# Nanobody variants against a DprA winged helix domain-containing protein

The target was the DprA winged helix domain-containing protein from Flavobacteriia.

Target sequence: MLNPNLTAQEQSVLKAVQAEHLTSFEILKKVEDVSMILSLYNILDQLNNKGVIKSYMKQDLKYHYAA

Starting nanobody, numbered sequentially along the chain: QVQLQESGGGLVQPGSSLRLSCAASGFTIGSEEMHWVRQAPGKGPEWVSIIWGGNGETNYATSVKGRFSISRDNPSKTLYLQMNSLRPEDSAVYYCARDLFGGRGGGGGDGYFDYRGQGTQVTVSS

Predicted starting complex, target first:
Amino acid sequence: MLNPNLTAQEQSVLKAVQAEHLTSFEILKKVEDVSMILSLYNILDQLNNKGVIKSYMKQDLKYHYAA
Amino acid sequence: QVQLQESGGGLVQPGSSLRLSCAASGFTIGSEEMHWVRQAPGKGPEWVSIIWGGNGETNYATSVKGRFSISRDNPSKTLYLQMNSLRPEDSAVYYCARDLFGGRGGGGGDGYFDYRGQGTQVTVSS
Repeated sequence: MLNPNLTAQEQSVLKAVQAEHLTSFEILKKVEDVSMILSLYNILDQLNNKGVIKSYMKQDLKYHYAA
Repeated sequence: QVQLQESGGGLVQPGSSLRLSCAASGFTIGSEEMHWVRQAPGKGPEWVSIIWGGNGETNYATSVKGRFSISRDNPSKTLYLQMNSLRPEDSAVYYCARDLFGGRGGGGGDGYFDYRGQGTQVTVSS
């Protein structure tokens, strides 16, 4: 399947959420090349806008996963 | 009726310390991600720090890491920013904010932040 123009950091985040549904804190802990939460928020927004991730709310936490 | 009120700012010399306070009401402060964000005249907002709900983990902008410390006291419903080794470039209005990325409803926030207070002015000048 096509991932035509993801940055290296976007690919790292996408890979992490392909394995399991994760919160932003869990992603930040797992992804070594993203160290600041605001940077991660921007990456998650970009991935969502590209249609490669989705999210949902469970028990007041937002989980991200690969679409 | 979410309310946030910042205090503790002032005029200080370079190298000084200040502790900012953010009094919260209308929600459970310890269960939400909270941020400090600052805005200098003529500039856009600059993210400073986050504290996560529940576990209390923290993260900082590189410009303040090692000098600033975010914390909270859940019984008093107060968020704090301890600012050490202050520099003139730290001069700004400081706001506390609720996180909007987690899907909690918006308000007067911009991007990822829900601002509800007037902020507190910090001026670092020799």

Every structure and binding effect described here was predicted by computation, not measured.

## 1. Trp52 to Met and Phe101 to Leu

Mutating binder Trp52 to Met and Phe101 to Leu was predicted to destabilize the complex severely, so the starting design remained the incumbent. Trp52, in CDR2, had rested against target Phe25, Leu28 and Ile37. Phe101, in CDR3, had lain against target Tyr41, Leu44 and His64, with its backbone hydrogen-bonded to target Lys62. The variant could not be placed reliably on the target. Losing broad aromatic surfaces probably hurt, but neither mutation could be blamed alone.

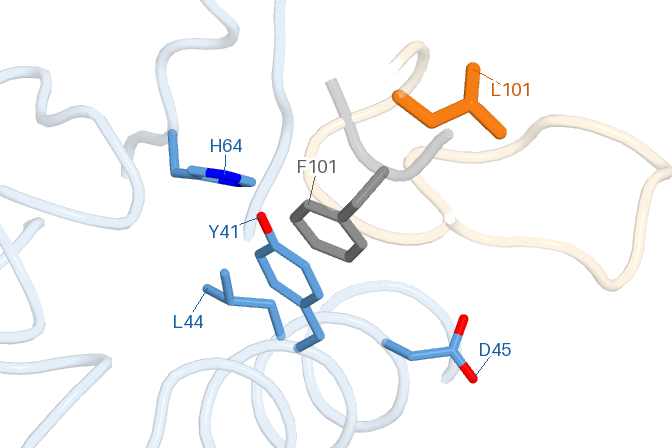
Binder Phe101 to Leu, with the old side chain in gray, the new one in orange, and target Tyr41, Leu44, Asp45 and His64 in blue. In every panel, a dashed line is a polar contact in that particular model; only those that persist from model to model count as bonds in the text.

## 2. Phe113 to Tyr

The variant with binder Phe113 to Tyr was expected to be a much weaker binder than the incumbent. This CDR3 ring had leaned on Leu38 in a target helix, and no dependable binding mode emerged after the mutation. Tyrosine adds only a hydroxyl, so the site may have lacked room or a partner for a polar group.

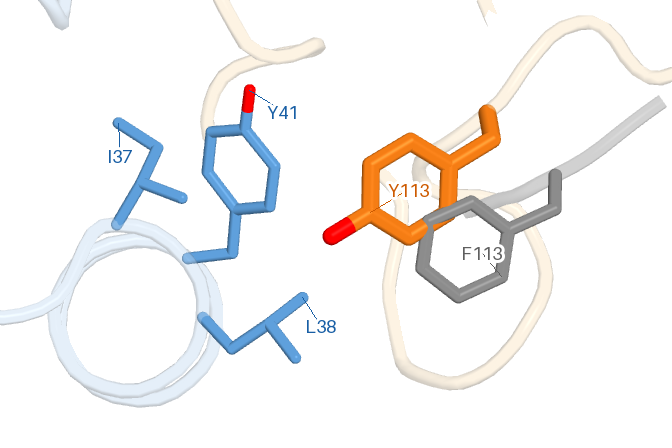
Binder Phe113 to Tyr, with target Ile37, Leu38 and Tyr41.

## 3. Phe101 to Ile

Changing binder Phe101 to Ile was predicted to weaken binding, and the mutation was dropped. The variant's position on the target was uncertain. Isoleucine is hydrophobic but branched and shorter, which suggested that target Tyr41, Leu44 and His64 were better matched by a flat ring.

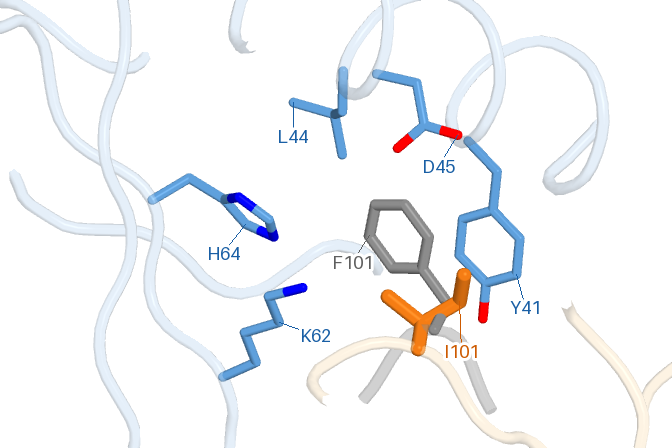
Binder Phe101 to Ile, laid onto the earlier design's pose, with target Tyr41, Leu44, Lys62 and His64.

## 4. Phe101 to Arg

For binder Phe101 to Arg, the predicted effect was strongly negative, and the incumbent stayed. Although target Asp45 lay nearby as a possible charge partner, no convincing complex resulted. A flexible, charged chain was probably a poor substitute for the ring against target Tyr41 and Leu44.

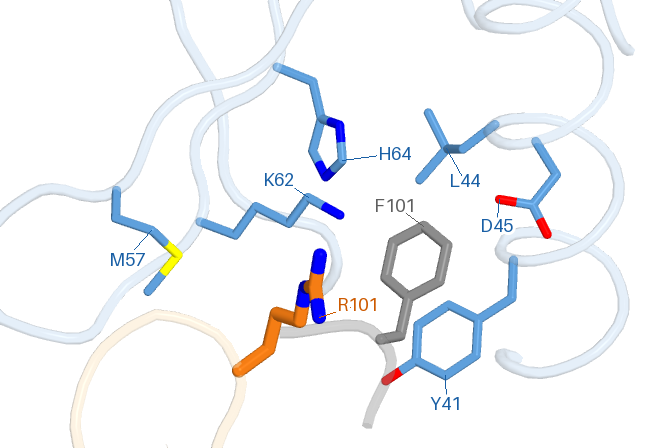
Binder Phe101 to Arg, overlaid on the earlier design's pose, with target Tyr41, Leu44, Asp45, Met57, Lys62 and His64.

## 5. Asn59 to Tyr

Binder Asn59 to Tyr came out far behind the incumbent in the prediction. In CDR2, Asn59 had hydrogen-bonded to the backbone of target Ser35 and Ile37 while also nestling against Ile37. The variant had no well-defined placement. A small amide can pair closely with exposed backbone, and the much longer tyrosine presumably could not reproduce that geometry.

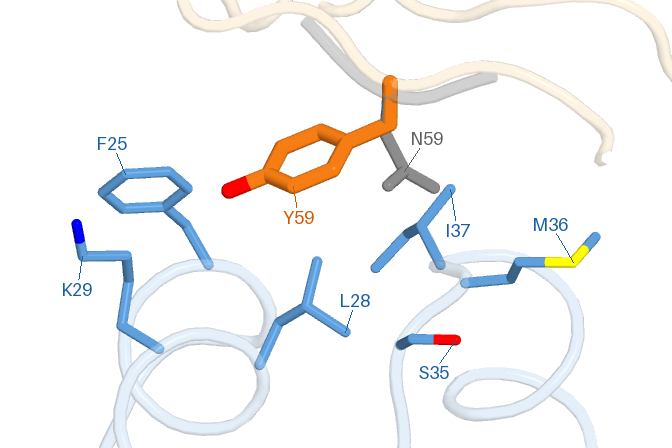
Binder Asn59 to Tyr, laid onto the earlier design's pose, with target Phe25, Leu28, Lys29, Ser35, Met36 and Ile37.

## 6. Phe113 to Ile

Mutating binder Phe113 to Ile was predicted to weaken binding greatly, and it was not kept. The modelled complex was too uncertain to show whether isoleucine reached target Leu38. Together with the tyrosine result, this suggested that the position depended on shape as well as nonpolar character.

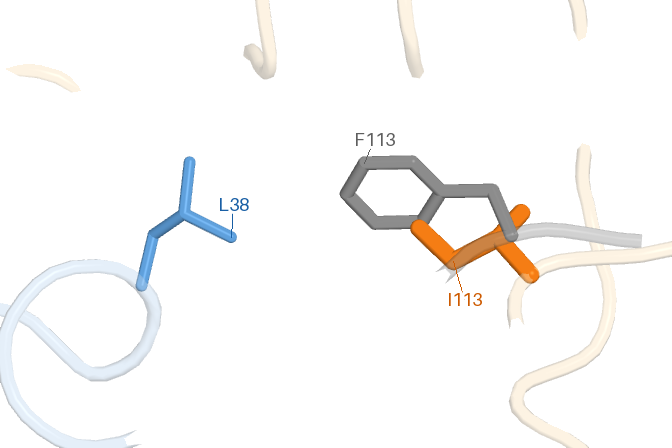
Binder Phe113 to Ile, superimposed on the earlier design's pose, with target Leu38.

## 7. Ile50 to Leu and Phe101 to Glu

Together, binder Ile50 to Leu and Phe101 to Glu were predicted to destabilize the complex greatly, and both were discarded. Ile50, in CDR2, had sat against target Ile37, but the variant gave no trustworthy arrangement for comparison. Glutamate removed the ring at 101 and may have been repelled by target Asp45. The effect of the subtler leucine mutation could not be separated out.

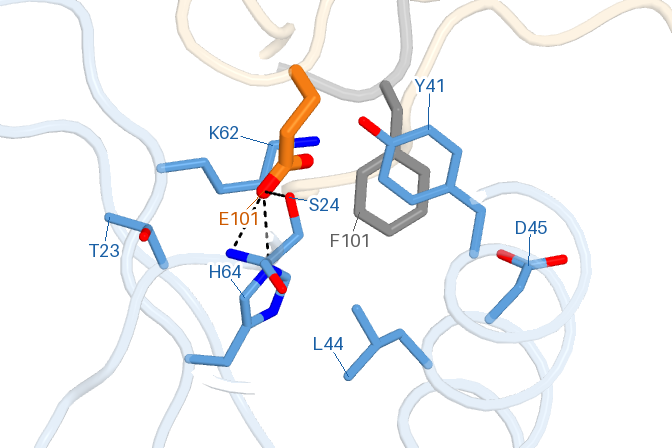
Binder Phe101 to Glu, with target residues including Tyr41, Leu44, Asp45, Lys62 and His64.

## 8. Asn55 to Val

Changing binder Asn55 to Val was predicted to strengthen binding, and this variant became the incumbent. The CDR2 asparagine had only grazed target Phe25, and valine made no lasting contact with the target. The contacts therefore did not explain the gain.

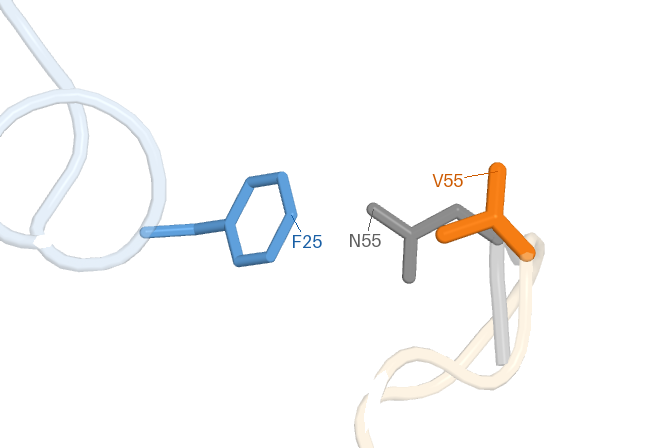
Binder Asn55 to Val, with target Phe25.

## 9. Gly102 to Leu

With binder Gly102 to Leu, the variant came out far behind the Val55 incumbent in the prediction. Gly102, in CDR3, had brushed target Met57, Asp60 and Lys62, and leucine left the binding mode unresolved. The loop may have needed glycine's small size or its freedom to adopt unusual backbone angles.

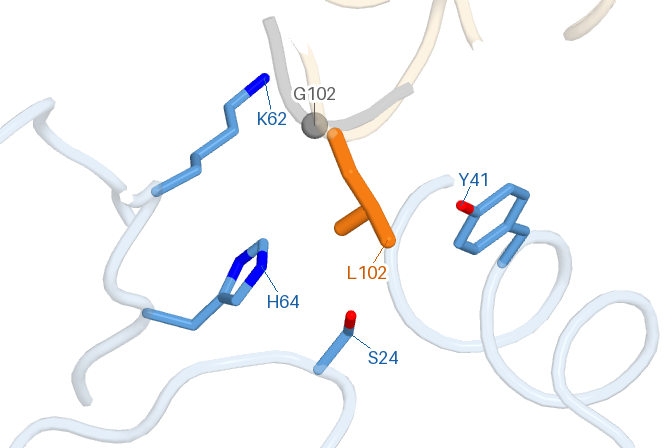
Binder Gly102 to Leu, with target Ser24, Tyr41, Lys62 and His64.

## 10. Met34 to Ser and Gly111 to Leu

The predicted effect of binder Met34 to Ser with Gly111 to Leu was strongly negative, so neither was retained. Neither Met34 in CDR1 nor Gly111 in CDR3 had touched the target consistently, yet the variant could not be positioned with any certainty. Lost contacts offered no explanation. Either mutation might have acted indirectly, through the nanobody's core or the shape of CDR3.

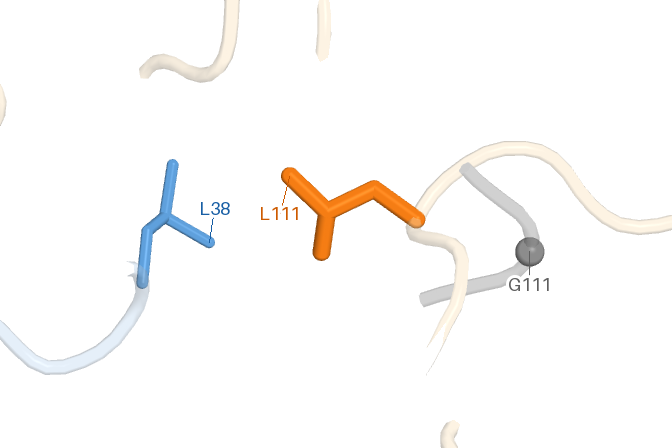
Binder Gly111 to Leu, with target Leu38.

## 11. Phe101 to Asn

Binder Phe101 to Asn was expected to give a far weaker binder, and the incumbent stood. No reliable complex was obtained. A short polar amide probably could not cover target Tyr41, Leu44 and His64, in keeping with the other variants that lacked a ring here.

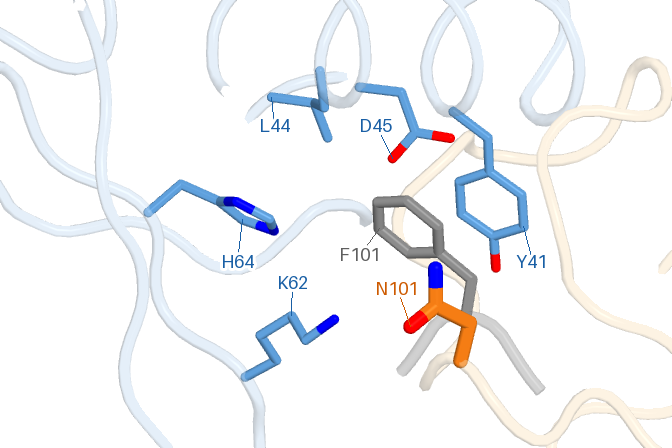
Binder Phe101 to Asn, laid onto the earlier design's pose, with target Tyr41, Leu44, Lys62 and His64.

## 12. Glu57 to Asn

Mutating binder Glu57 to Asn was predicted to destabilize the complex severely, and glutamate was kept. In the incumbent, this CDR2 residue lay against target Phe25 and formed a salt bridge with target Lys29. The variant's placement was doubtful, but a shorter, neutral side chain would forfeit the charge pairing and might also fall short of the ring.

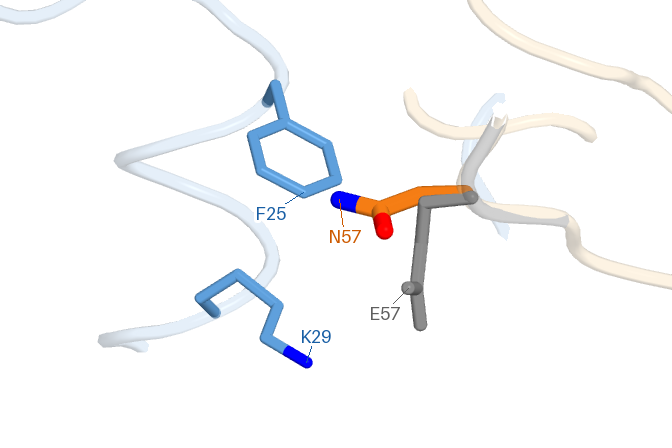
Binder Glu57 to Asn, overlaid on the earlier design's pose, with target Phe25 and Lys29.

## 13. Phe113 to Leu

In the prediction, binder Phe113 to Leu came out far behind the incumbent. Like tyrosine and isoleucine, leucine gave no settled binding mode. An unsubstituted aromatic ring seemed to suit this site best, whether for meeting target Leu38 or for supporting CDR3.

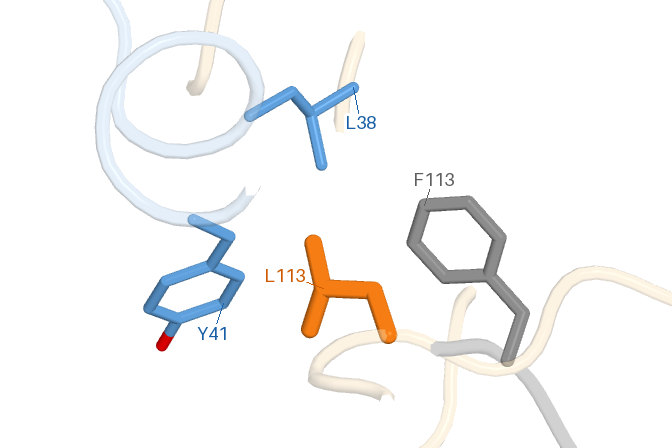
Binder Phe113 to Leu, with target Leu38 and Tyr41.

## 14. Ile50 to Ser

Changing binder Ile50 to Ser was predicted to weaken binding sharply, and the variant was set aside. Where it would sit on the target was unclear. Small, polar serine probably left a gap where isoleucine had made a hydrophobic contact with target Ile37.

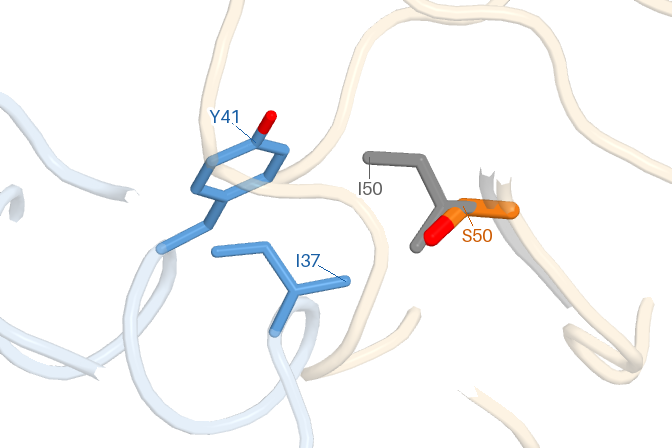
Binder Ile50 to Ser, superimposed on the earlier design's pose, with target Ile37 and Tyr41.

## 15. Gly108 to Pro

Binder Gly108 to Pro had a strongly negative predicted effect, leaving the incumbent in place. The CDR3 glycine had made no persistent target contact, and proline only skimmed target Asn42. Further along the loop, however, binder Tyr112 lost both its hydrogen bond and its close packing with target Asp45. Proline restricts the backbone, so it may have reshaped the loop at that tyrosine's expense.

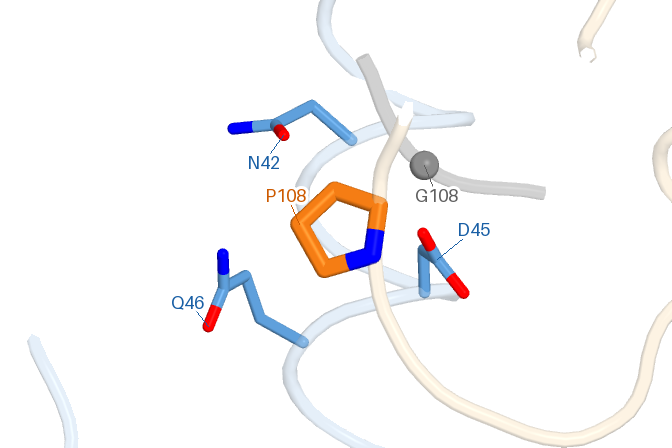
Binder Gly108 to Pro, with the old binder laid onto the new pose, beside target Asn42, Asp45 and Gln46.

## 16. Val55 to Gly and Phe101 to Tyr

Together, binder Val55 to Gly and Phe101 to Tyr were predicted to stabilize the complex, and both passed into the new incumbent. Position 55 still had no regular contact with the target. Tyr101 preserved the ring's contacts with target Tyr41, Leu44 and His64, along with the backbone hydrogen bond to target Lys62. This fitted a preference for an aromatic residue at 101, but the unchanged contacts did not account for the gain, and neither mutation could be credited alone.

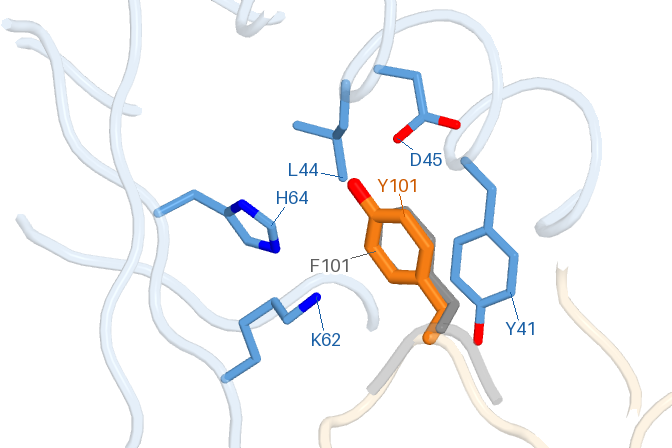
Binder Phe101 to Tyr, with target Tyr41, Leu44, Asp45, Lys62 and His64.

## 17. Gly103 to Arg

The variant with binder Gly103 to Arg was expected to be a stronger binder and became the incumbent. Gly103 had made only glancing contact with target Met57 and Lys62, whereas arginine lay along target Asp60 and Leu61. Elsewhere in CDR3, the backbones of Gly106 and Gly108 gained hydrogen bonds to target Lys62 and Asp45, respectively. The long side chain may have extended the interface and helped the glycine-rich loop settle. Its charge might also suit target Asp60, although no salt bridge was seen.

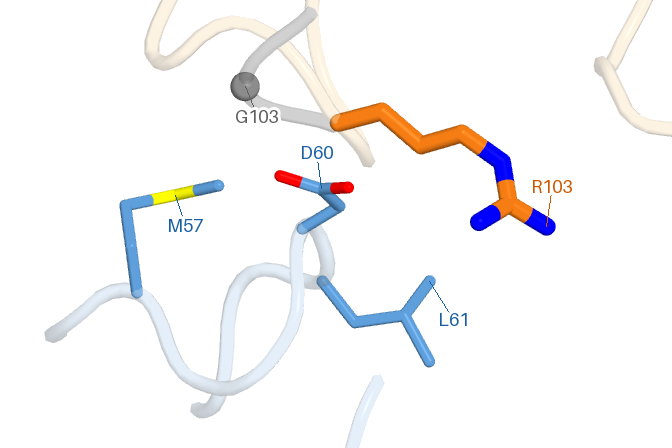
Binder Gly103 to Arg, with target Met57, Asp60 and Leu61.

## The final design

Variant 17 was the best overall and came out far ahead of the starting design in the prediction, with a confidently modelled interface. Its net mutations were Asn55 to Gly (by way of Val), Phe101 to Tyr and Gly103 to Arg.

Final sequence: QVQLQESGGGLVQPGSSLRLSCAASGFTIGSEEMHWVRQAPGKGPEWVSIIWGGGGETNYATSVKGRFSISRDNPSKTLYLQMNSLRPEDSAVYYCARDLYGRRGGGGGDGYFDYRGQGTQVTVSS

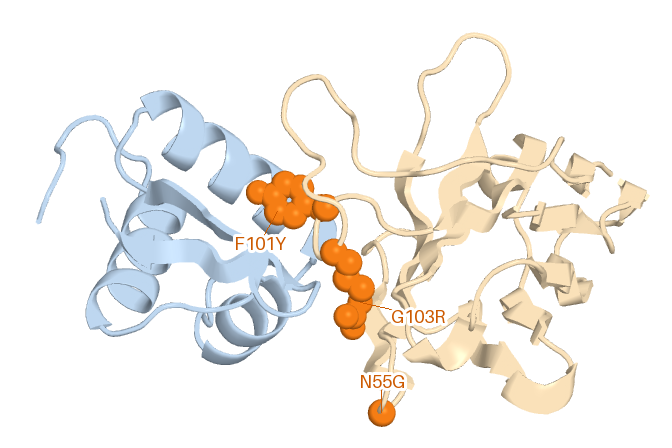
The whole final complex, with the target in pale blue, the binder in pale orange and the side chains that differ from the start as orange spheres.

## What this target wants from a binder

The predictions favored nonpolar cover for target Phe25, Leu28, Met36, Ile37 and Leu38, supplied mainly by binder Trp47, Ile50, Trp52 and Phe113. Position 50 did better with isoleucine than serine, and 113 preferred phenylalanine to tyrosine, isoleucine or leucine. Beside this patch, the favored polar residues were a small amide at binder 59 for the backbone of target Ser35 and Ile37, and an acid at binder 57 for target Lys29.

Around target Tyr41, the predictions favored an aromatic ring at binder 101, either Phe or Tyr. Binder Asp99 hydrogen-bonded to target Tyr41, and binder Tyr112 to target Asn42, Asp45 and the Tyr41 backbone. Like Trp47, these two were never mutated, so their importance was inferred from contacts alone. Arginine at binder 103 extended the interface to target Asp60 and Leu61, while binder glycines 102, 106 and 108 contributed backbone hydrogen bonds. Binder position 55 needed no side-chain contact.

The predictions argued against removing the ring at binder 101, altering the one at 113, trading Asn59 for a bulky ring or neutralizing Glu57. They also disfavored bulk at Gly102 and rigidity at Gly108, so a loop glycine with little target contact was not necessarily free to change.